Side-chain swaps in a minibinder against an AraC-type domain

The surface this binder covers is a patch of beta strands and neighboring loops, where hydrophobic side chains lie among polar and charged ones. It belongs to an AraC-type arabinose-binding/dimerisation domain-containing protein from Betaproteobacteria. All structures and binding changes described here come from computer prediction, with nothing measured at the bench.

Target sequence: MALSHAKSGDLVSINDVADALASNGSATLVRDDHIEIFRLVLNAGATMQEHSAAGAMTVQCLSGEVDFSCHGRTRTLRPGSLIYLNDAAPHALHSKQESILLVTLILHRK

Starting binder, a helical protein of 73 residues: MEEEKKKYFKTALEFISHEVPKNSEEYKEFKKLLKEGKFKEFAEALENLRKEKGEEDAPLEIAYRLVKKELNQ

Computed backbone of the complex, before any changes:
């Protein structure tokens, strides 16, 4: 049985090697009407071109190091830090080393 | 033109991987379409995936917005 999205009350392991093997790294962890949480796993040197999402969000670095570009500047995310973005803010990512990020998106659809 | 478009489709493909494992046949089909420059077919496959997984899925919505923007150019 595949466990692609957590149910209310489930414990989610986000830095676990077993999760990486099962999901190729990146995966949606929680999806419901109000919030979506996904894990982004980037190889060293990976670039995600500028994009935006429908909703405010946080991007937290769990391991690694990622240059995060938004609003005309670049900030470096490291473990212990996060960036808040307001709704639909365009942003791009460049990983300096293998990195794991946790993204929490606050949805406005309801 | 085509190389820049491929960069954005590659970013879209990374978001698709949130719902489609990279070792799956479906993911390999997306990669093949991208490699062959079949951008319209890629977008159609993504649209069908969104209907299957729920059009509210954020990674797939982001991917769809990216490819639609590039196709309208």
């Amino acid at each position: 049985m595949a466990l692609s999205h957590a149910k209310s009350g489930d414990l989610v392991s986000i830095n676990d090697v077993a999760d990486a093997l099962a999901s190729n790294g990146s995966a949606t962890l929680v999806r419901d009407d109000h919030i979506e949480i996904f894990r982004l796993v980037l190889n060293a040197g990976a670039t995600m071109q500028e994009h935006s999402a429908a909703g405010a969000m946080t991007v937290q670095c769990l391991s690694g190091e990622v240059d995060f570009s938004c609003h005309g500047r670049t900030r470096t995310l490291r473990p212990g830090s996060l960036i808040y973005l307001n709704d639909a803010a365009p942003h791009a990512l460049h990983s300096k080393q293998e990195s794991i990020l946790l993204v929490t998106l606050i949805l406005h659809r309801k | 033109m085509e190389e820049e478009k491929k960069k954005y489709f590659k970013t879209a493909l990374e978001f698709i991987s949130h719902e489609v494992p990279k070792n799956s046949e479906e993911y390999k089909e997306f990669k093949k379409l991208l490699k062959e420059g079949k951008f319209k077919e890629f977008a159609e496959a993504l649209e069908n995936l969104r209907k299957e997984k729920g059009e509210e899925d954020a990674p797939l919505e982001i991917a769809y917005r990216l490819v639609k923007k590039e196709l309208n150019q």

Each variant is compared with the parent sequence, meaning the best design so far. The starting binder is the first parent, and the prediction cannot place it on the target with confidence.

K7I, in the binder's first helix, leaves predicted affinity about the same. A flexible, positively charged side chain becomes a branched hydrophobic one, but neither version has a reliable placement, so there are no contacts to compare. The swap is dropped.

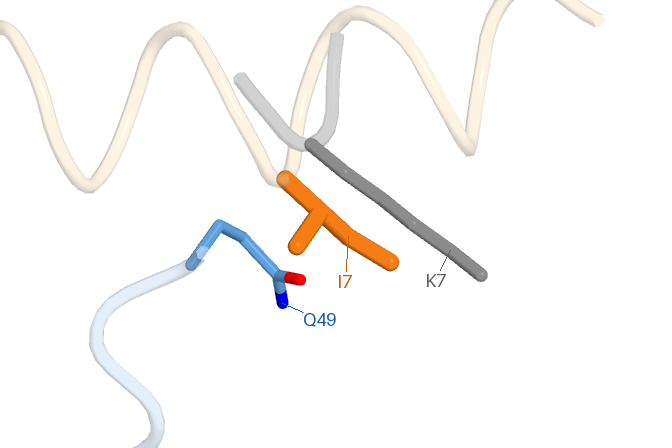
K7I near target Q49, with the old side chain in gray, the new one in orange and target residues in blue. The close-ups each come from a single predicted structure, whose polar contacts are dashed; the text counts only contacts that most of the models share.

E19R/N23H performs much like the parent sequence in silico. It reverses a charge in helix 1 and puts an imidazole ring in the following loop. The binding mode stays uncertain, and neither swap is kept.

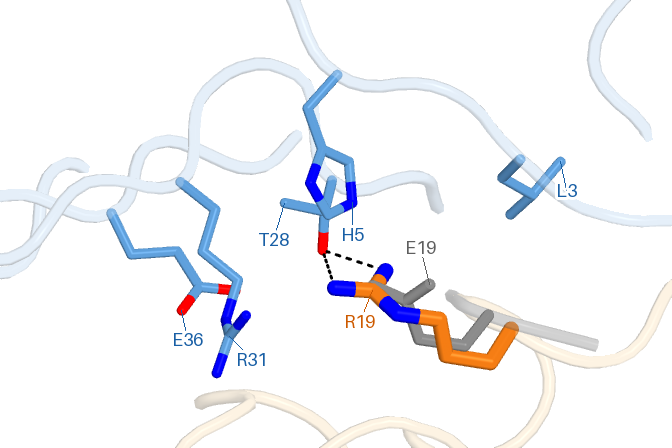
E19R with target residues including T28, R31 and E36.

With R65F, in helix 4, predicted affinity is essentially unchanged. The arginine has no dependable contacts to interpret, and the phenylalanine finds no consistent partner on the target. An added aromatic ring presumably offers little unless it has something to rest against.

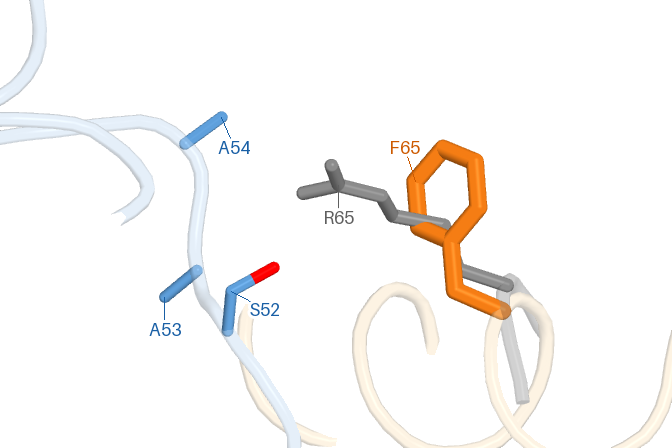
R65F with target S52, A53 and A54.

F15N underperforms in silico. This helix 1 swap replaces a large aromatic side chain with a small polar amide. Lost hydrophobic surface is a plausible cause, although neither structure is certain enough to show it. The parent sequence keeps F15.

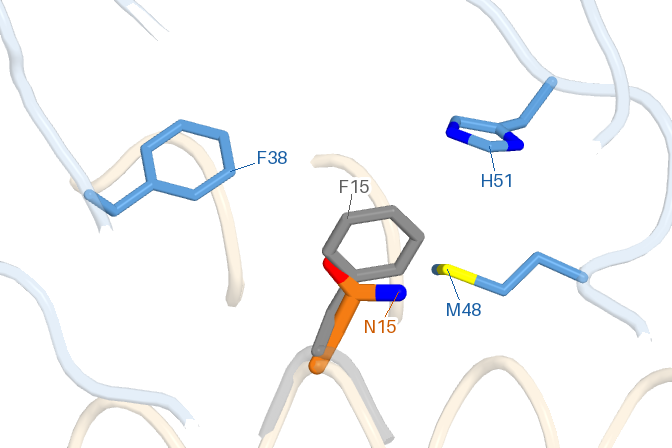
F15N with target F38, M48 and H51.

A58K makes no appreciable difference to predicted affinity. Lysine adds reach and positive charge to helix 4 where alanine has only a methyl group, yet the binder's placement remains unresolved.

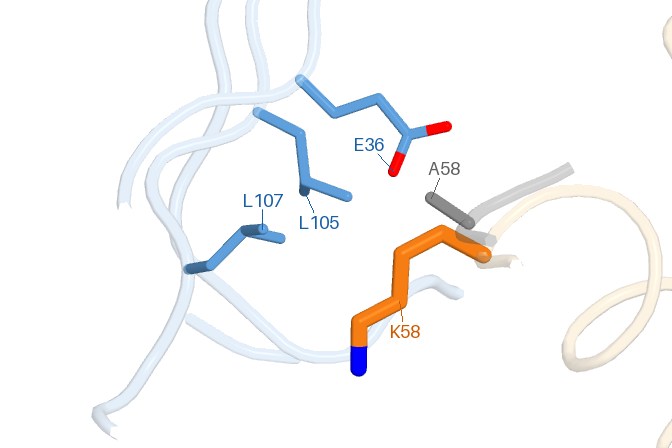
A58K with target E36, L105 and L107.

A58R also comes out level with the parent sequence in silico. Arginine offers more hydrogen-bond donors than lysine, but again no trustworthy interface emerges.

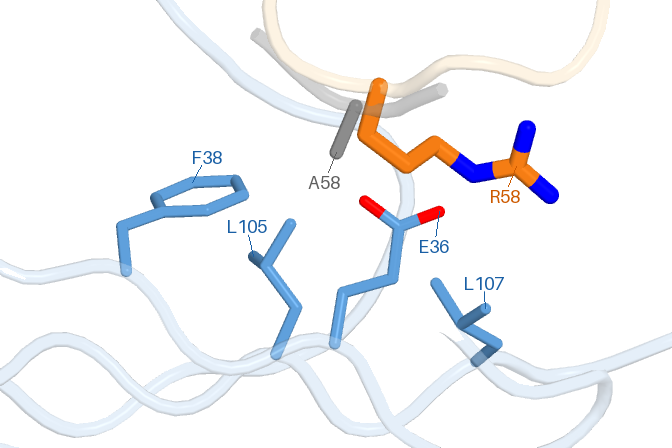
A58R with target E36, F38, L105 and L107.

For A58L, predicted affinity stays about where it was. Hydrophobic bulk does no more than positive charge to settle the binder, which suggests that this side chain is not what limits it. A58 remains.

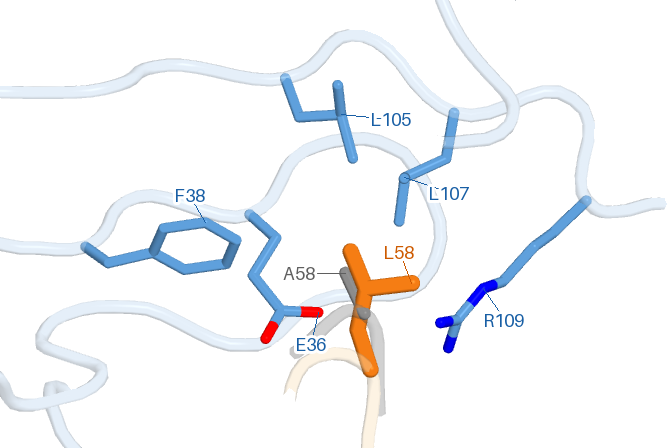
A58L with target residues including E36, F38 and L107.

E56Y, in the loop before helix 4, neither outperforms nor underperforms in silico. The glutamate has no reliable contacts, and the tyrosine only grazes target A54, apparently too little to matter. It is not carried forward.

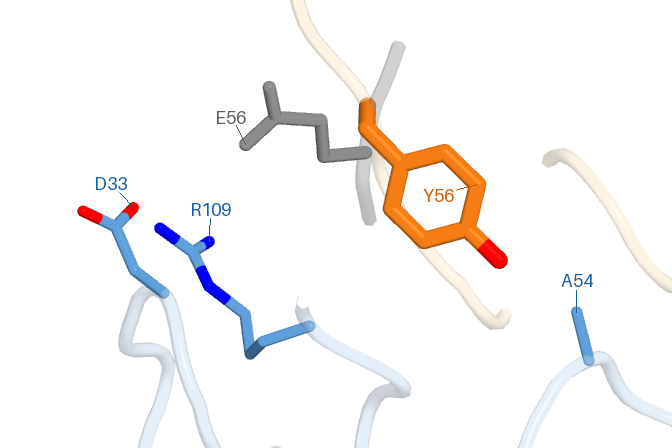
E56Y with target D33, A54 and R109.

Predicted affinity is lower with T11Y. A compact residue in helix 1 becomes a bulky aromatic one that may be hard to accommodate. With both placements in doubt, contacts cannot explain the drop. T11 stays.

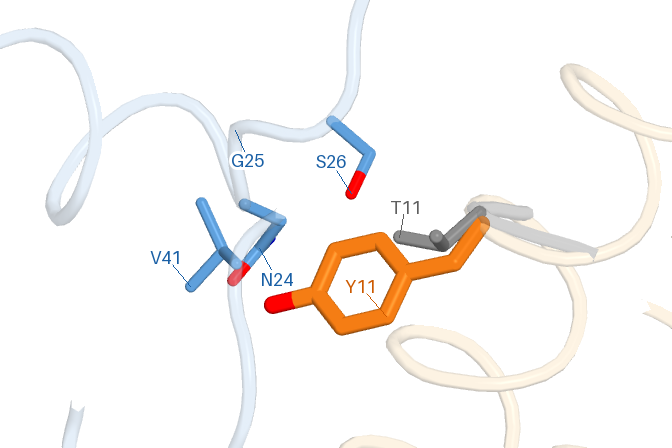
T11Y with target N24, G25, S26 and V41, the old binder overlaid on the new pose.

F15V underperforms the parent sequence in silico. There is still no dependable interface to inspect, but valine is hydrophobic and, like asparagine, falls short of phenylalanine. The position seems to need size or aromatic character as well.

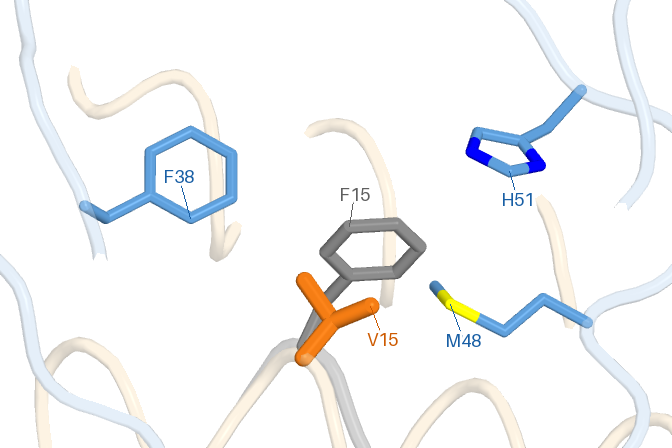
F15V with target F38, M48 and H51.

D57S/A58R leaves predicted affinity roughly unchanged. It removes a negative charge from the loop and adds a positive one at the start of helix 4. The binder is no more firmly located than before, and the pair is set aside.

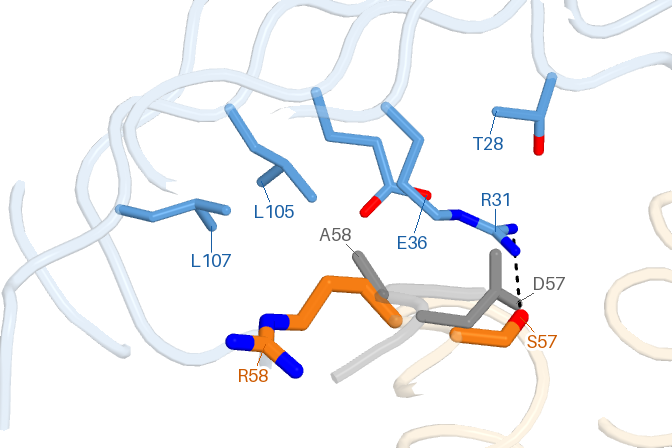
D57S/A58R with target residues including R31, E36 and L107.

D57S alone outperforms in silico and becomes the parent sequence. Where the aspartate has no assignable partner, the serine hydrogen-bonds to target R31. One might expect an acid to suit an arginine, but the target also carries E36 in this region, so a small neutral residue may fit more comfortably. The comparison with D57S/A58R suggests that arginine at 58 cancels the gain, showing how one swap can hide another's effect.

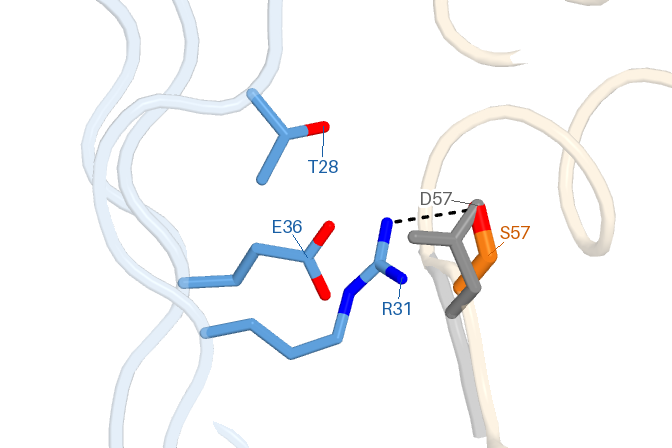
D57S with target T28, R31 and E36.

With H18R, in helix 1, predicted affinity is lower. The parent's histidine lies against target S26, A27, F38 and L40, whereas the arginine variant loses its well-defined placement altogether. A long, charged side chain probably suits this largely nonpolar strand surface poorly, and the swap is discarded.

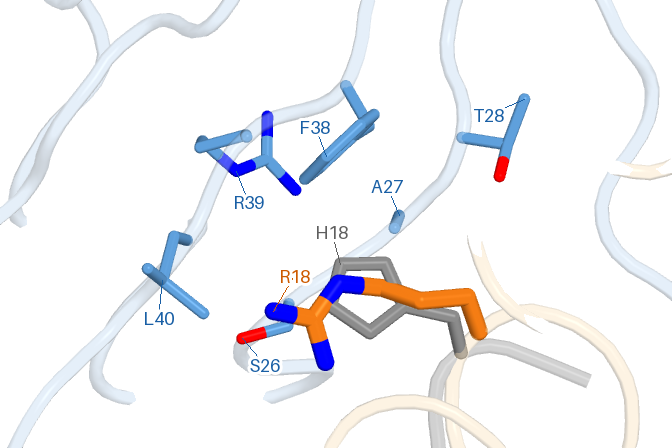
H18R with target residues including S26, A27, F38 and L40.

A58Q matches the parent sequence in silico. Both alanine and glutamine rest against target E36 and hydrogen-bond to it through their backbone. Glutamine also reaches target L105 and L107, to no evident benefit. A backbone bond needs no particular side chain, which may be why alanine suffices, and it is retained.

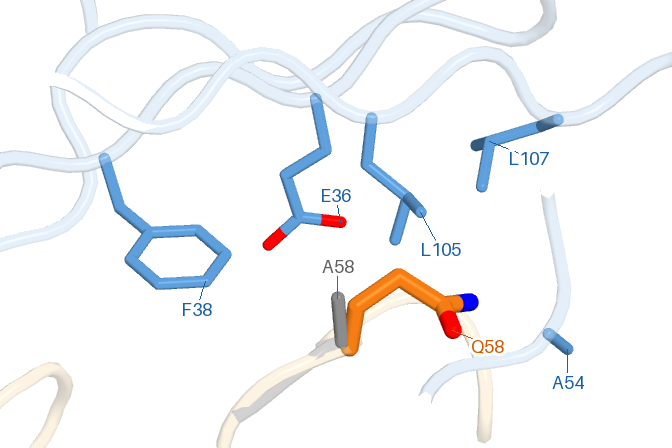
A58Q with target residues including E36, L105 and L107.

Predicted affinity is far higher with H18V, which joins D57S in the parent sequence. Valine keeps the histidine's contacts with target S26, A27 and F38, gives up L40, and now touches T28, with a hydrogen bond between the two backbones. Next door, binder E19 gains its own hydrogen bond to T28, though it also comes close to the like charge of target E36. A short hydrophobic side chain likely lets the helix settle against the strand in a way that the larger histidine and arginine do not.

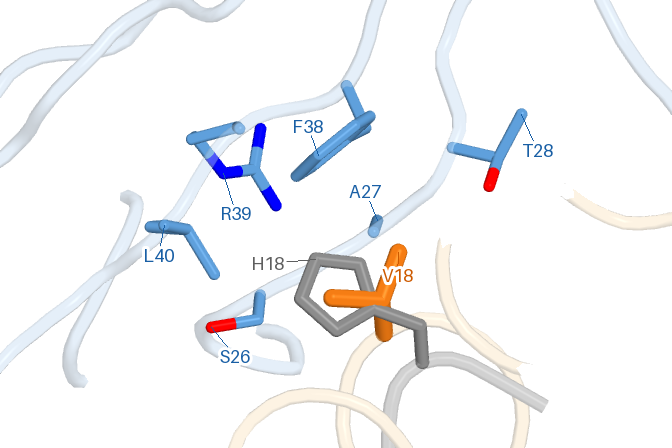
H18V with target residues including S26, A27, T28 and F38.

S57H/L66H underperforms in silico. In the loop, histidine leans on target R31 without the serine's hydrogen bond. In helix 4, leucine's packing against target H51 gives way to glancing contacts with Q49, E50 and H51. Elsewhere, binder Y8 loses target Q49, and binder E19 loses a salt bridge to R31 while moving away from E36. The interface appears to loosen broadly, but the blame cannot be assigned to either swap, and both are dropped.

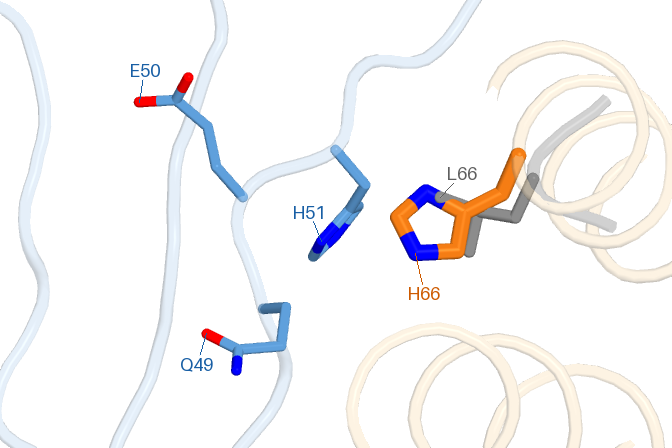
L66H with target Q49, E50 and H51.

F15Y/L66I has higher predicted affinity than the parent sequence, and both swaps are kept. Tyrosine preserves the phenylalanine's packing on target F38, M48 and H51 and adds a hydrogen bond to H51. Isoleucine sits against H51, as leucine does. Binder T11 gains contact with that histidine while binder I62 loses it. Keeping the ring fits the poor showing of asparagine and valine at 15, and the new bond may help, but neither swap is tested alone, so the credit belongs to the pair.

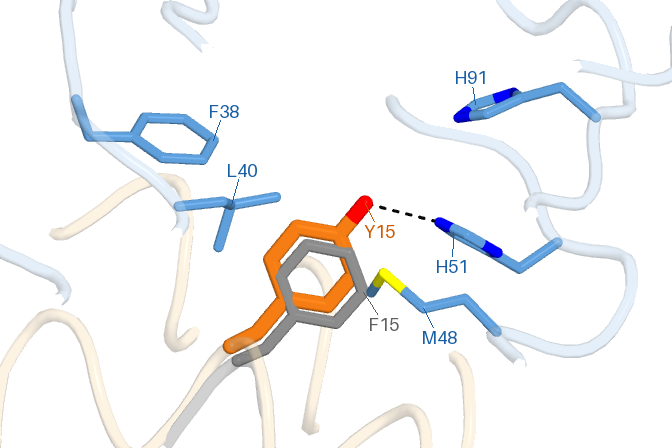
F15Y with target residues including F38, M48 and H51.

The best design overall carries F15Y/H18V/D57S/L66I. It far outperforms the starting binder in silico, and its interface is predicted with confidence.

Final binder: MEEEKKKYFKTALEYISVEVPKNSEEYKEFKKLLKEGKFKEFAEALENLRKEKGEESAPLEIAYRIVKKELNQ

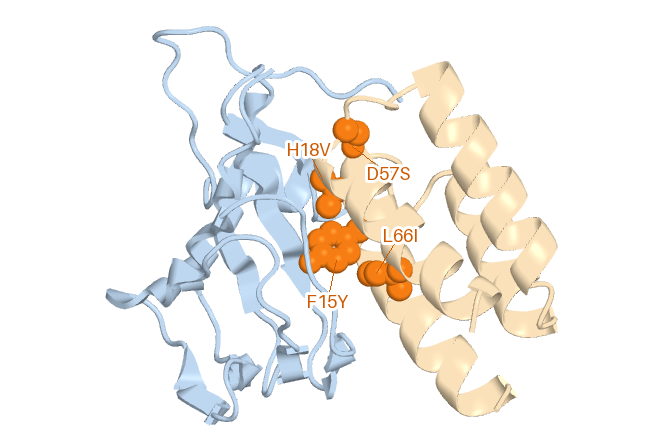
The final complex, with the target in pale blue, the binder in pale orange and the side chains that differ from the start as orange spheres.

Against this target, the predictions favor a binder whose first helix covers the hydrophobic surface around target F38 and M48. Position 18 does best with a small nonpolar side chain, valine, against target S26, A27, T28 and F38. Position 15 favors an aromatic ring, with tyrosine also able to hydrogen-bond to target H51. A compact T11 touches target M48 and H51 and bonds to the backbone of Q49. Along the same helix, K7 and Y8 rest on target Q49, and E14 lies against target L42 and M48.

At the charged part of the site, the predictions favor a small neutral serine at 57 bonding to target R31. Binder E19 forms a salt bridge with that arginine and a hydrogen bond with target T28, despite the nearby E36. Helix 4 completes the interface: A58 bonds to target E36 through its backbone, while the nonpolar P59, I62 and I66 meet target F38, A53 and H51, respectively.

The predictions disfavor asparagine or valine at 15, arginine at 18, tyrosine at 11, and histidines at 57 and 66 together. Larger side chains at 58 bring no computed gain, and arginine there appears to erase the benefit of S57.